User: The target is a putative iron-only hydrogenase system regulator from the Terrabacteria group, possibly a single domain of it, and the binder is a nanobody.

Target sequence: MQSRVAVIGIIVEDPASVEALNELLHEFADIIIGRMGIPYHRRDISVISIAVDAPQDRTSALTGRIGALDGVSCRTAFSNLFFDAE

Starting nanobody: EVQLLESGGGEVQPGGSLRLSCAASGFISSNDLLSWYRQAPGKQREWVSLILGESSTDYAESVKGRFTISRDNAKNTLYLQMSSLRAEDTAVYYCAKTRLVPTPNEIETGRPVWGQGTLVTVKP

The predicted pose of the binder on its target:
């Protein structure tokens, strides 16, 4: 199974979901290689970017669970590179 | 808009089994991520299981080995086979459908469509 590096862009509109989001990202910590968060007070949202290295099905499972959180949405961009899974 | 309807809930003794069904009113694509969630009284909704495509499945640790998710594309139906049920499994169970729009280099994750829920009660 090949893996790909990807960036997941996450928008949090409902601050009540932040704890659930953080717990979810902790569950996937083995594939997360970096993350950054910006609270954007002018619009009352948080912008979170995470970089992952995983097979596409694993990344899709993560993004689907992120999108099921109330007031949280995401979009994923993949690198063109494929790597052998370790 | 596709609508989802859960069924198969009920009362069961500890150690018992139930099979939940989630019927979709329309087509379910291979790009749809199908999930089960549950919510016990006074608690937040928690993820139980998901299936992507035909066979890519995942489970919450608390149900792994006891629950099996599956789908029947011909019937547009998602299933959750539950066994070795415990009191802690008592909850309203919801199915959810999340559209994933894959391109070669992107995934756009849609908002989920939720069912109404079906109550599962595991008696003490």
């Amino acid at each position: 199974m090949q893996s790909r590096v990807a960036v997941i862009g996450i928008i949090v509109e409902d601050p009540a979901s932040v704890e659930a989001l953080n717990e979810l990202l902790h569950e996937f910590a083995d594939i997360i290689i970096g993350r950054m968060g910006i609270p954007y007070h002018r619009r009352d949202i948080s912008v979170i970017s995470i970089a992952v290295d995983a097979p596409q099905d694993r990344t899709s499972a993560l993004t689907g669970r992120i999108g099921a959180l109330d007031g949280v949405s995401c979009r994923t961009a993949f690198s063109n590179l494929f790597f052998d899974a370790e | 808009e596709v609508q989802l309807l859960e069924s198969g809930g009920g009362e069961v003794q500890p150690g018992g089994s139930l099979r939940l069904s989630c019927a979709a009113s329309g087509f379910i694509s291979s790009n749809d991520l199908l999930s089960w969630y549950r919510q016990a009284p006074g608690k937040q909704r928690e993820w139980v299981s998901l299936i992507l495509g035909e066979s890519s499945t995942d489970y919450a640790e608390s149900v792994k080995g006891r629950f099996t998710i599956s789908r029947d594309n011909a019937k547009n139906t998602l299933y959750l086979q539950m066994s070795s049920l415990r009191a802690e499994d008592t909850a309203v169970y919801y199915c959810a459908k999340t559209r994933l729009v894959p391109t070669p280099n992107e995934i756009e994750t849609g908002r989920p469509v939720w069912g109404q829920g079906t109550l599962v009660t595991v008696k003490p």

Where does the nanobody sit?

Model: It covers a helical surface and a neighboring strand. The complexes are modeled, so every structure and outcome here is a prediction rather than a measurement. Numbering runs sequentially along each chain, with no antibody scheme.

The nanobody's framework and CDR2 loop meet the target's helical residues D57, A61, R65 and A68. Its CDR3 loop pairs backbone to backbone with target strand residues T76 and F78, and also reaches target R4, R75 and N80.

User: The starting nanobody is our baseline. Its L50, in CDR2, rests against target A61 and R65, while L100, in CDR3, grazes target S60 and T63. What does L50Y+L100N do?

Model: Predicted affinity decreases, and the mutant has no reliable placement on the target. Tyrosine adds bulk and asparagine adds polarity, but their effects cannot be separated here.

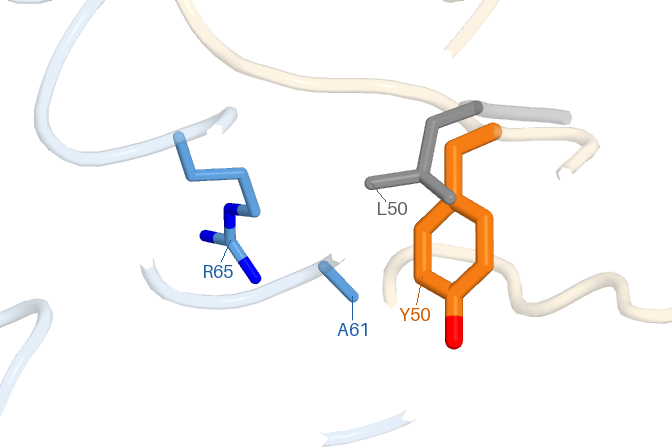
L50Y near target A61 and R65, with the old side chain gray, the new one orange and target residues blue. Each close-up shows one of several predicted models, with close polar atoms joined by dashes; the text goes by what most predictions agree on, which may be fewer bonds.

User: What about L50Y alone, changing only the leucine against target A61 and R65?

Model: It is expected to hurt, and the binding geometry is again uncertain. The tyrosine is thus enough to cause a loss, perhaps because its rigid ring fits poorly where leucine meets the helix.

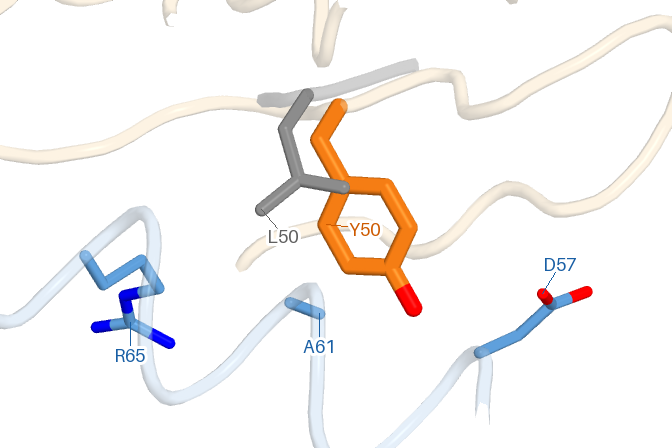
L50Y beside target D57, A61 and R65.

User: In CDR3, R111 brushes target E13, and P112 lies against target G67 and A68. How does R111L+P112L fare?

Model: The predicted effect is strongly negative, with no dependable model of the contacts. Losing arginine's charge or crowding the helix with a leucine could each be responsible.

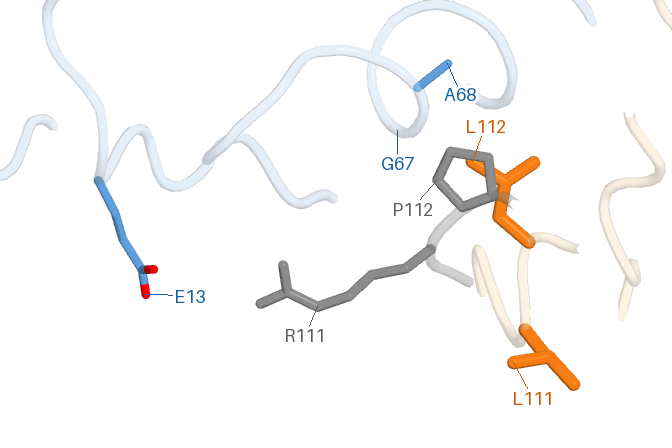
R111L+P112L with target E13, G67 and A68.

User: I107, also in CDR3, shares a backbone hydrogen bond with target T76 and leans on target F78. What happens with I107E?

Model: Predicted affinity increases, and this mutant becomes the baseline. Glutamate keeps the backbone bond and trades the F78 contact for a hydrogen bond to target S60. Removing a branched, oily side chain from a partly polar spot may matter as much as the new bond.

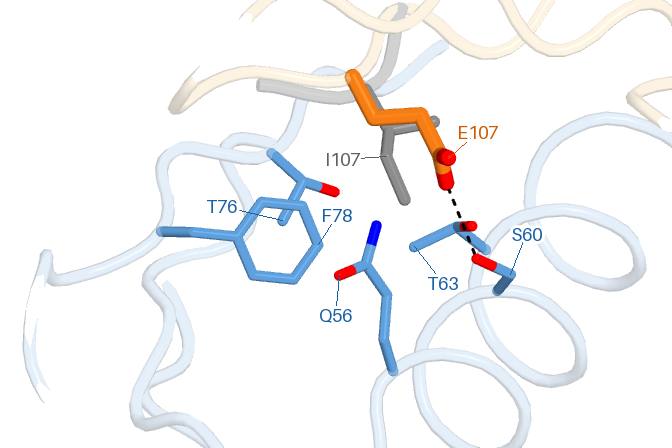
I107E among target Q56, S60, T63, T76 and F78.

User: Binder E107 now bonds to target S60 and the T76 backbone. And E107W?

Model: Predicted affinity decreases sharply. Tryptophan retains the backbone bond and touches target Q56, T59, S60, T76 and F78, but the S60 hydrogen bond disappears, as does one between binder T109 and target T63. The large ring probably displaces the loop, so broader contact need not mean a better fit.

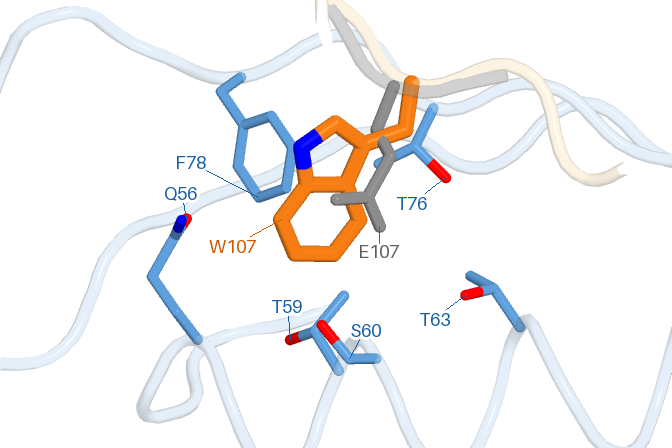
E107W among target Q56, T59, S60, T63, T76 and F78.

User: S56 in CDR2 touches and hydrogen-bonds to target D57. N105 in CDR3 bonds to target R4, N80 and the F78 backbone. What comes of S56K+N105S?

Model: The pair is expected to hurt. Lysine forms a salt bridge with target D57, while serine keeps only the backbone bond, and binder T109 loses contact with target C74. Serine may be too short to reach asparagine's partners, though neither substitution is isolated.

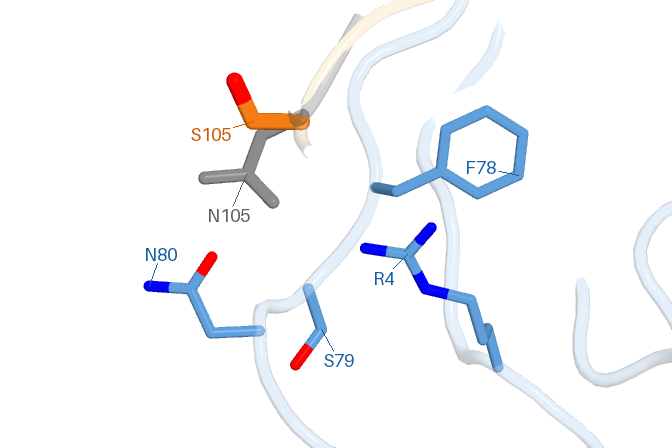
N105S with target R4, F78, S79 and N80.

User: Suppose that serine, bonded to target D57, changes alone through S56T?

Model: Predicted affinity is essentially unchanged, so the baseline keeps serine. Threonine makes the same contact and hydrogen bond, suggesting that its hydroxyl serves equally well and its extra methyl adds little.

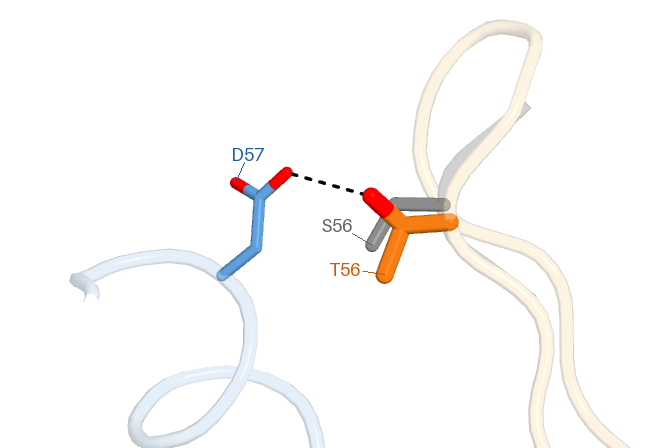
S56T beside target D57.

User: Back to binder L50, against target A61 and R65. What does L50K give?

Model: A large decrease in predicted affinity, with no trustworthy arrangement of the complex. Lysine would put a positive charge near target R65 in place of a hydrophobic contact, a plausible source of the penalty.

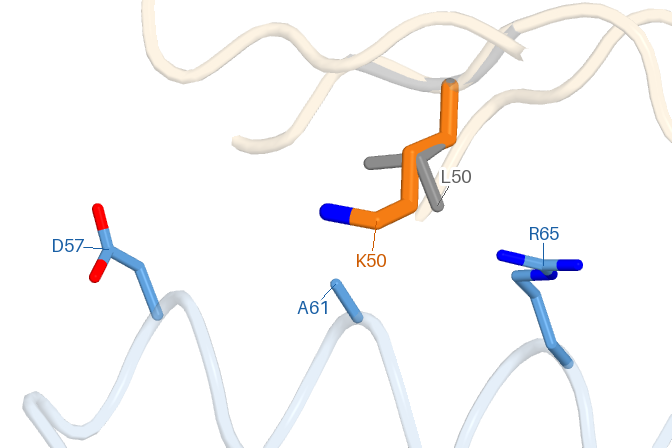
L50K laid onto the earlier design's pose, with target D57, A61 and R65.

User: With E107 in the baseline, how does L50Y do at that same contact with target A61 and R65?

Model: Its predicted effect is negative. Tyrosine touches target A61 but no longer R65, which suggests that leucine's shape is better at meeting both.

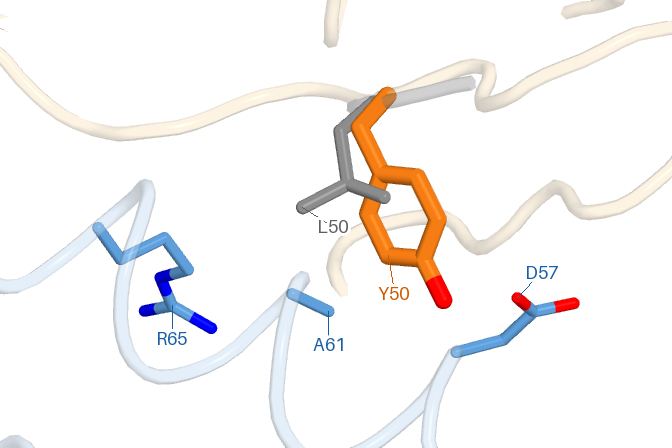
L50Y with target D57, A61 and R65.

User: What if E107Y replaces the glutamate bonded to target S60 and the T76 backbone?

Model: Predicted affinity decreases. Tyrosine preserves the backbone bond and lies against target T76 and F78, but gives up the S60 bond. As with tryptophan, an aromatic ring seems too bulky here.

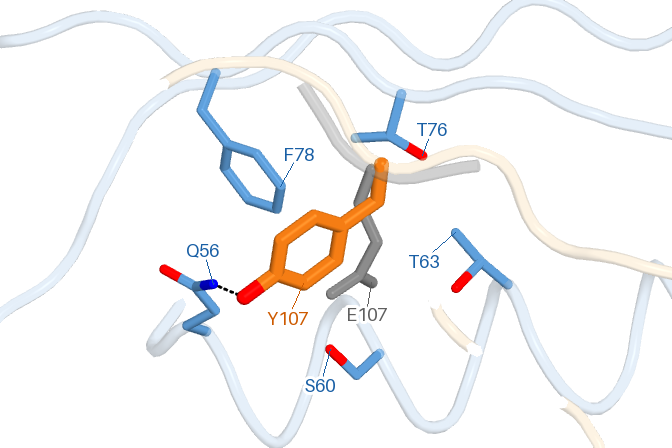
E107Y among target Q56, S60, T63, T76 and F78.

User: In this baseline, binder S56 bonds to target D57, and binder R111 to the backbone of target V72. How about S56K+R111G?

Model: That is expected to hurt badly, and the mutant's position on the target is unresolved. Glycine removes arginine's bonding side chain and may loosen CDR3, but the lysine could share the blame.

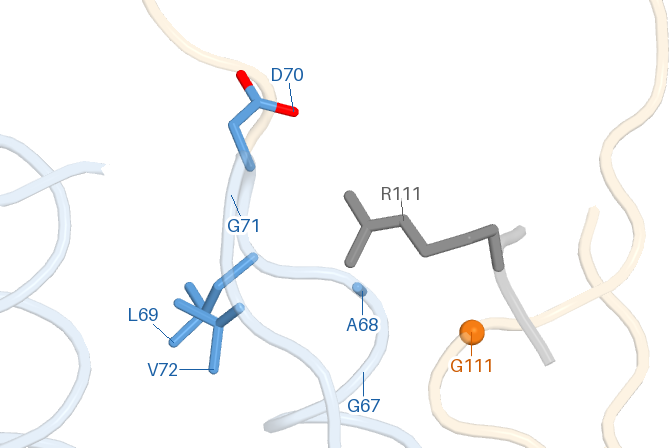
R111G near the target stretch from G67 to V72.

User: P102 in CDR3 makes no consistent contact with the target. What is the effect of P102Y?

Model: The predicted effect is positive, and P102Y joins the baseline. Tyrosine hydrogen-bonds to target S60, while binder E107 gains a hydrogen bond to target T63 and contacts with S60 and F78. Tyrosine's reach, or release from proline's rigid backbone, may help the loop settle.

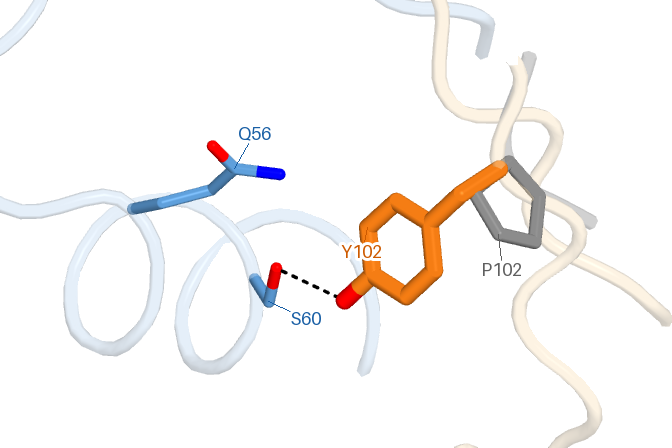
P102Y beside target Q56 and S60.

User: So binder E107 bonds to target S60, T63 and the T76 backbone, and touches F78. What follows from E107N?

Model: Predicted affinity decreases steeply, and no convincing complex emerges. Asparagine is shorter and uncharged, with different backbone preferences, but without contacts to inspect the cause stays open.

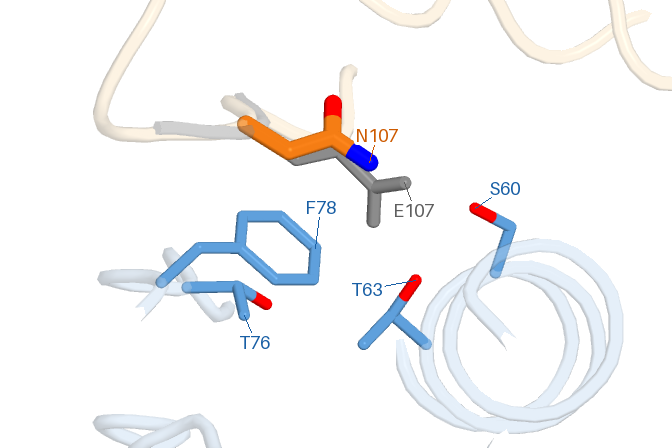
E107N with target S60, T63, T76 and F78.

User: R99 in CDR3 has no lasting target contact, and binder Y102 bonds to target S60. How does R99G+Y102I compare?

Model: It is expected to hurt considerably. Glycine also stays clear of the target, and isoleucine only skims target Q56 and S60. Binder R45 loses its salt bridge to target D70, and binder N105 its bond to target R4. Either substitution might shift the loop and disturb these other contacts.

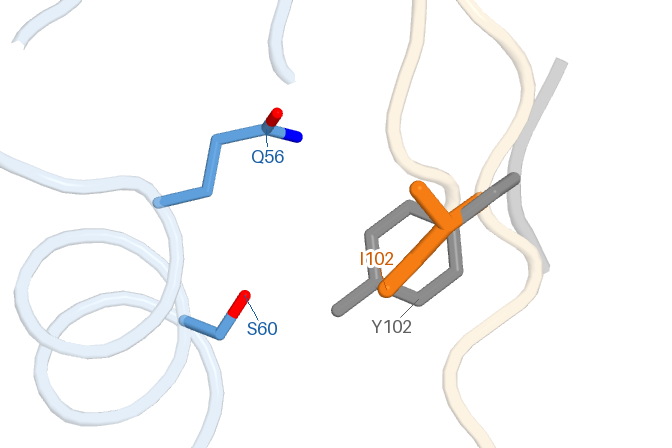
Y102I beside target Q56 and S60.

User: S55 in CDR2 has no regular partner on the target, while binder P112 rests on target A68. What about S55G+P112A?

Model: This pair is expected to help, and both substitutions enter the baseline. G55 still has no partner, while A112 keeps the A68 contact and adds a backbone hydrogen bond with target G67. Binder L52 gains contact with target S60, although the links from binder R45 to target D70 and binder P104 to target R4 are lost. Alanine has the backbone NH that proline lacks, which could explain the gain, but glycine may contribute too.

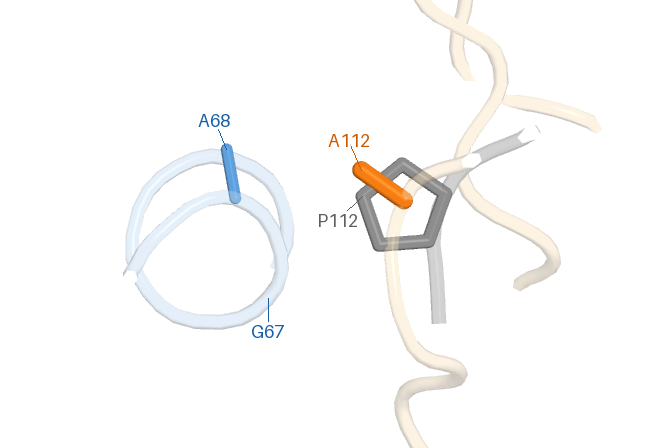
P112A beside target G67 and A68.

User: Binder E107 still bonds to target S60, T63 and the T76 backbone, and touches F78. What does E107A do?

Model: The predicted effect is about neutral, and glutamate stays. Alanine keeps the backbone bond and F78 contact but loses both side-chain hydrogen bonds. Meanwhile, binder Y102 gains contact with target Q56 and F78, and binder P104 regains its backbone bond to target R4. Glutamate's side-chain bonds therefore look dispensable here, perhaps because neighbors compensate.

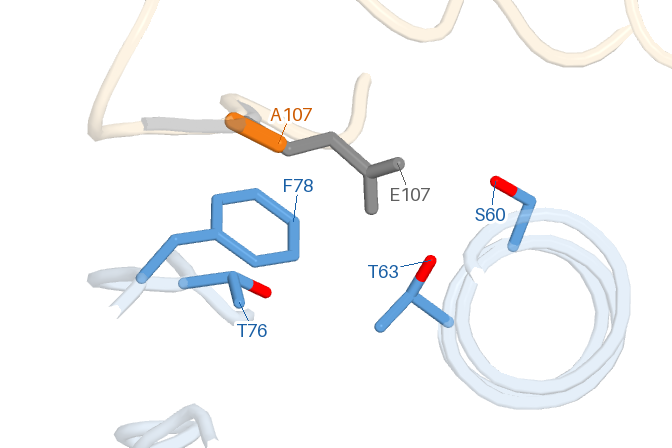
E107A with target S60, T63, T76 and F78.

User: In the baseline, P104 of CDR3 has only glancing contact with target R4. And P104D?

Model: Predicted affinity increases, making this the baseline. Aspartate has no persistent target contact itself. Binder Y102, however, switches its hydrogen bond from target S60 to R4 and settles against target Q56 and F78, while binder E107 leaves F78. The benefit may be indirect, through a change in loop shape.

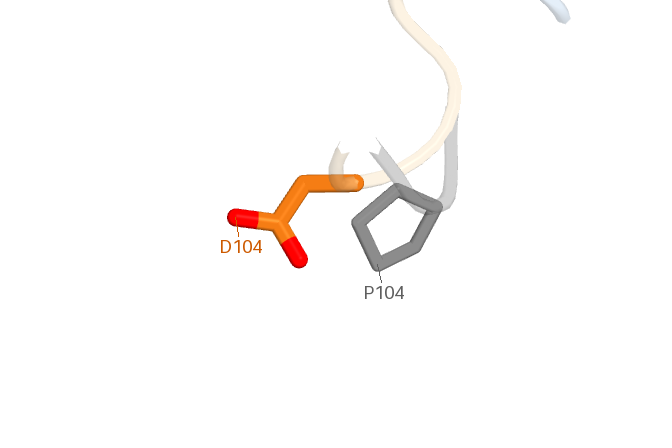
P104D, with no target residue close enough to be drawn.

User: Binder L50 still meets target A61 and R65. How does L50Y fare in this setting?

Model: It is expected to hurt. Tyrosine retains only the A61 contact. Binder T98 gains contact with target G64, but binder L52 parts from target S60 and binder S56 from target D57. The ring may push CDR2 away from the helix.

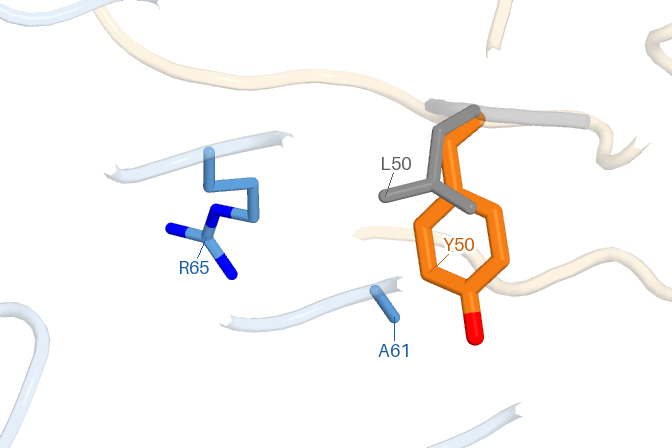
L50Y beside target A61 and R65.

User: Binder A112 touches target A68 and bonds to the G67 backbone. What happens with A112D?

Model: The predicted effect is strongly negative. Aspartate still touches target A68, but the backbone bond is gone. A charged side chain probably sits poorly this close to the helix, where it would have to shed water.

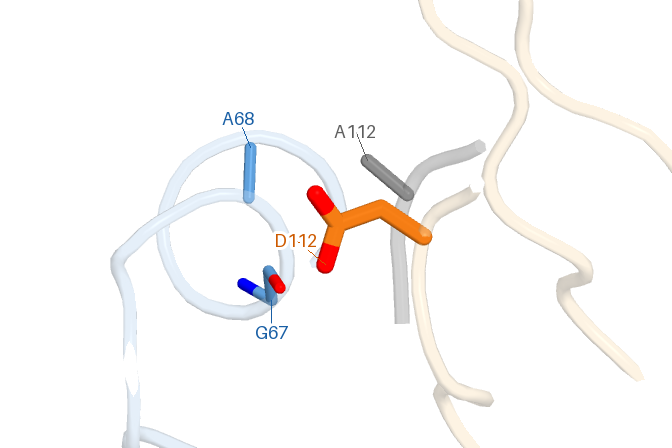
A112D beside target G67 and A68.

User: Which design ranks highest overall?

Model: The baseline carrying S55G+P102Y+P104D+I107E+P112A. Its predicted affinity is far higher than the starting nanobody's, and its interface is modeled with confidence.

Final sequence: EVQLLESGGGEVQPGGSLRLSCAASGFISSNDLLSWYRQAPGKQREWVSLILGEGSTDYAESVKGRFTISRDNAKNTLYLQMSSLRAEDTAVYYCAKTRLVYTDNEEETGRAVWGQGTLVTVKP

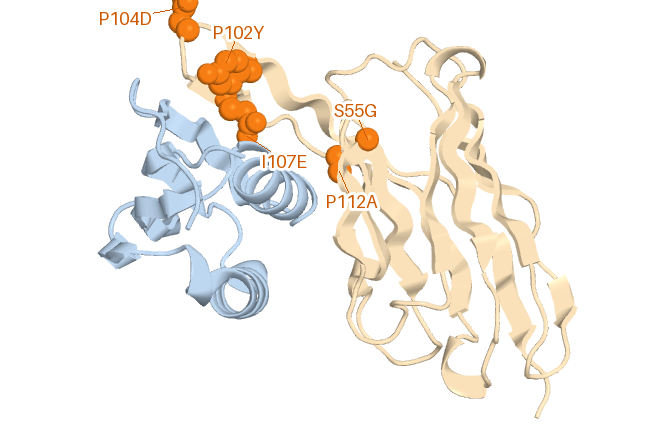
The whole final complex, with the target pale blue, the binder pale orange and side chains that differ from the start as orange spheres.

User: What does this target want from a binder?

Model: Along the helix, the predictions favor snug, largely hydrophobic contact: leucine at binder position 50 against target A61 and R65, supported by binder W47 on R65 and binder Y37 and W114 on A68. Serine or threonine at 56 supplies a hydroxyl for target D57. Alanine at 112 allows a backbone bond to target G67, though its benefit appears only together with G55.

Along the strand, they favor a CDR3 whose positions 105 and 107 pair with the backbone of target F78 and T76. Binder N105 also bonds to target R4 and N80, while binder E106 and R111 form salt bridges with target R75 and E13, respectively. Tyrosine is preferred to proline at 102, as is aspartate at 104, and position 107 accepts glutamate or alanine.

The predictions disfavor tyrosine or lysine at 50, tryptophan, tyrosine or asparagine at 107, and aspartate at 112. Replacing binder N105 or R111 also looks risky, although that evidence comes only from paired substitutions.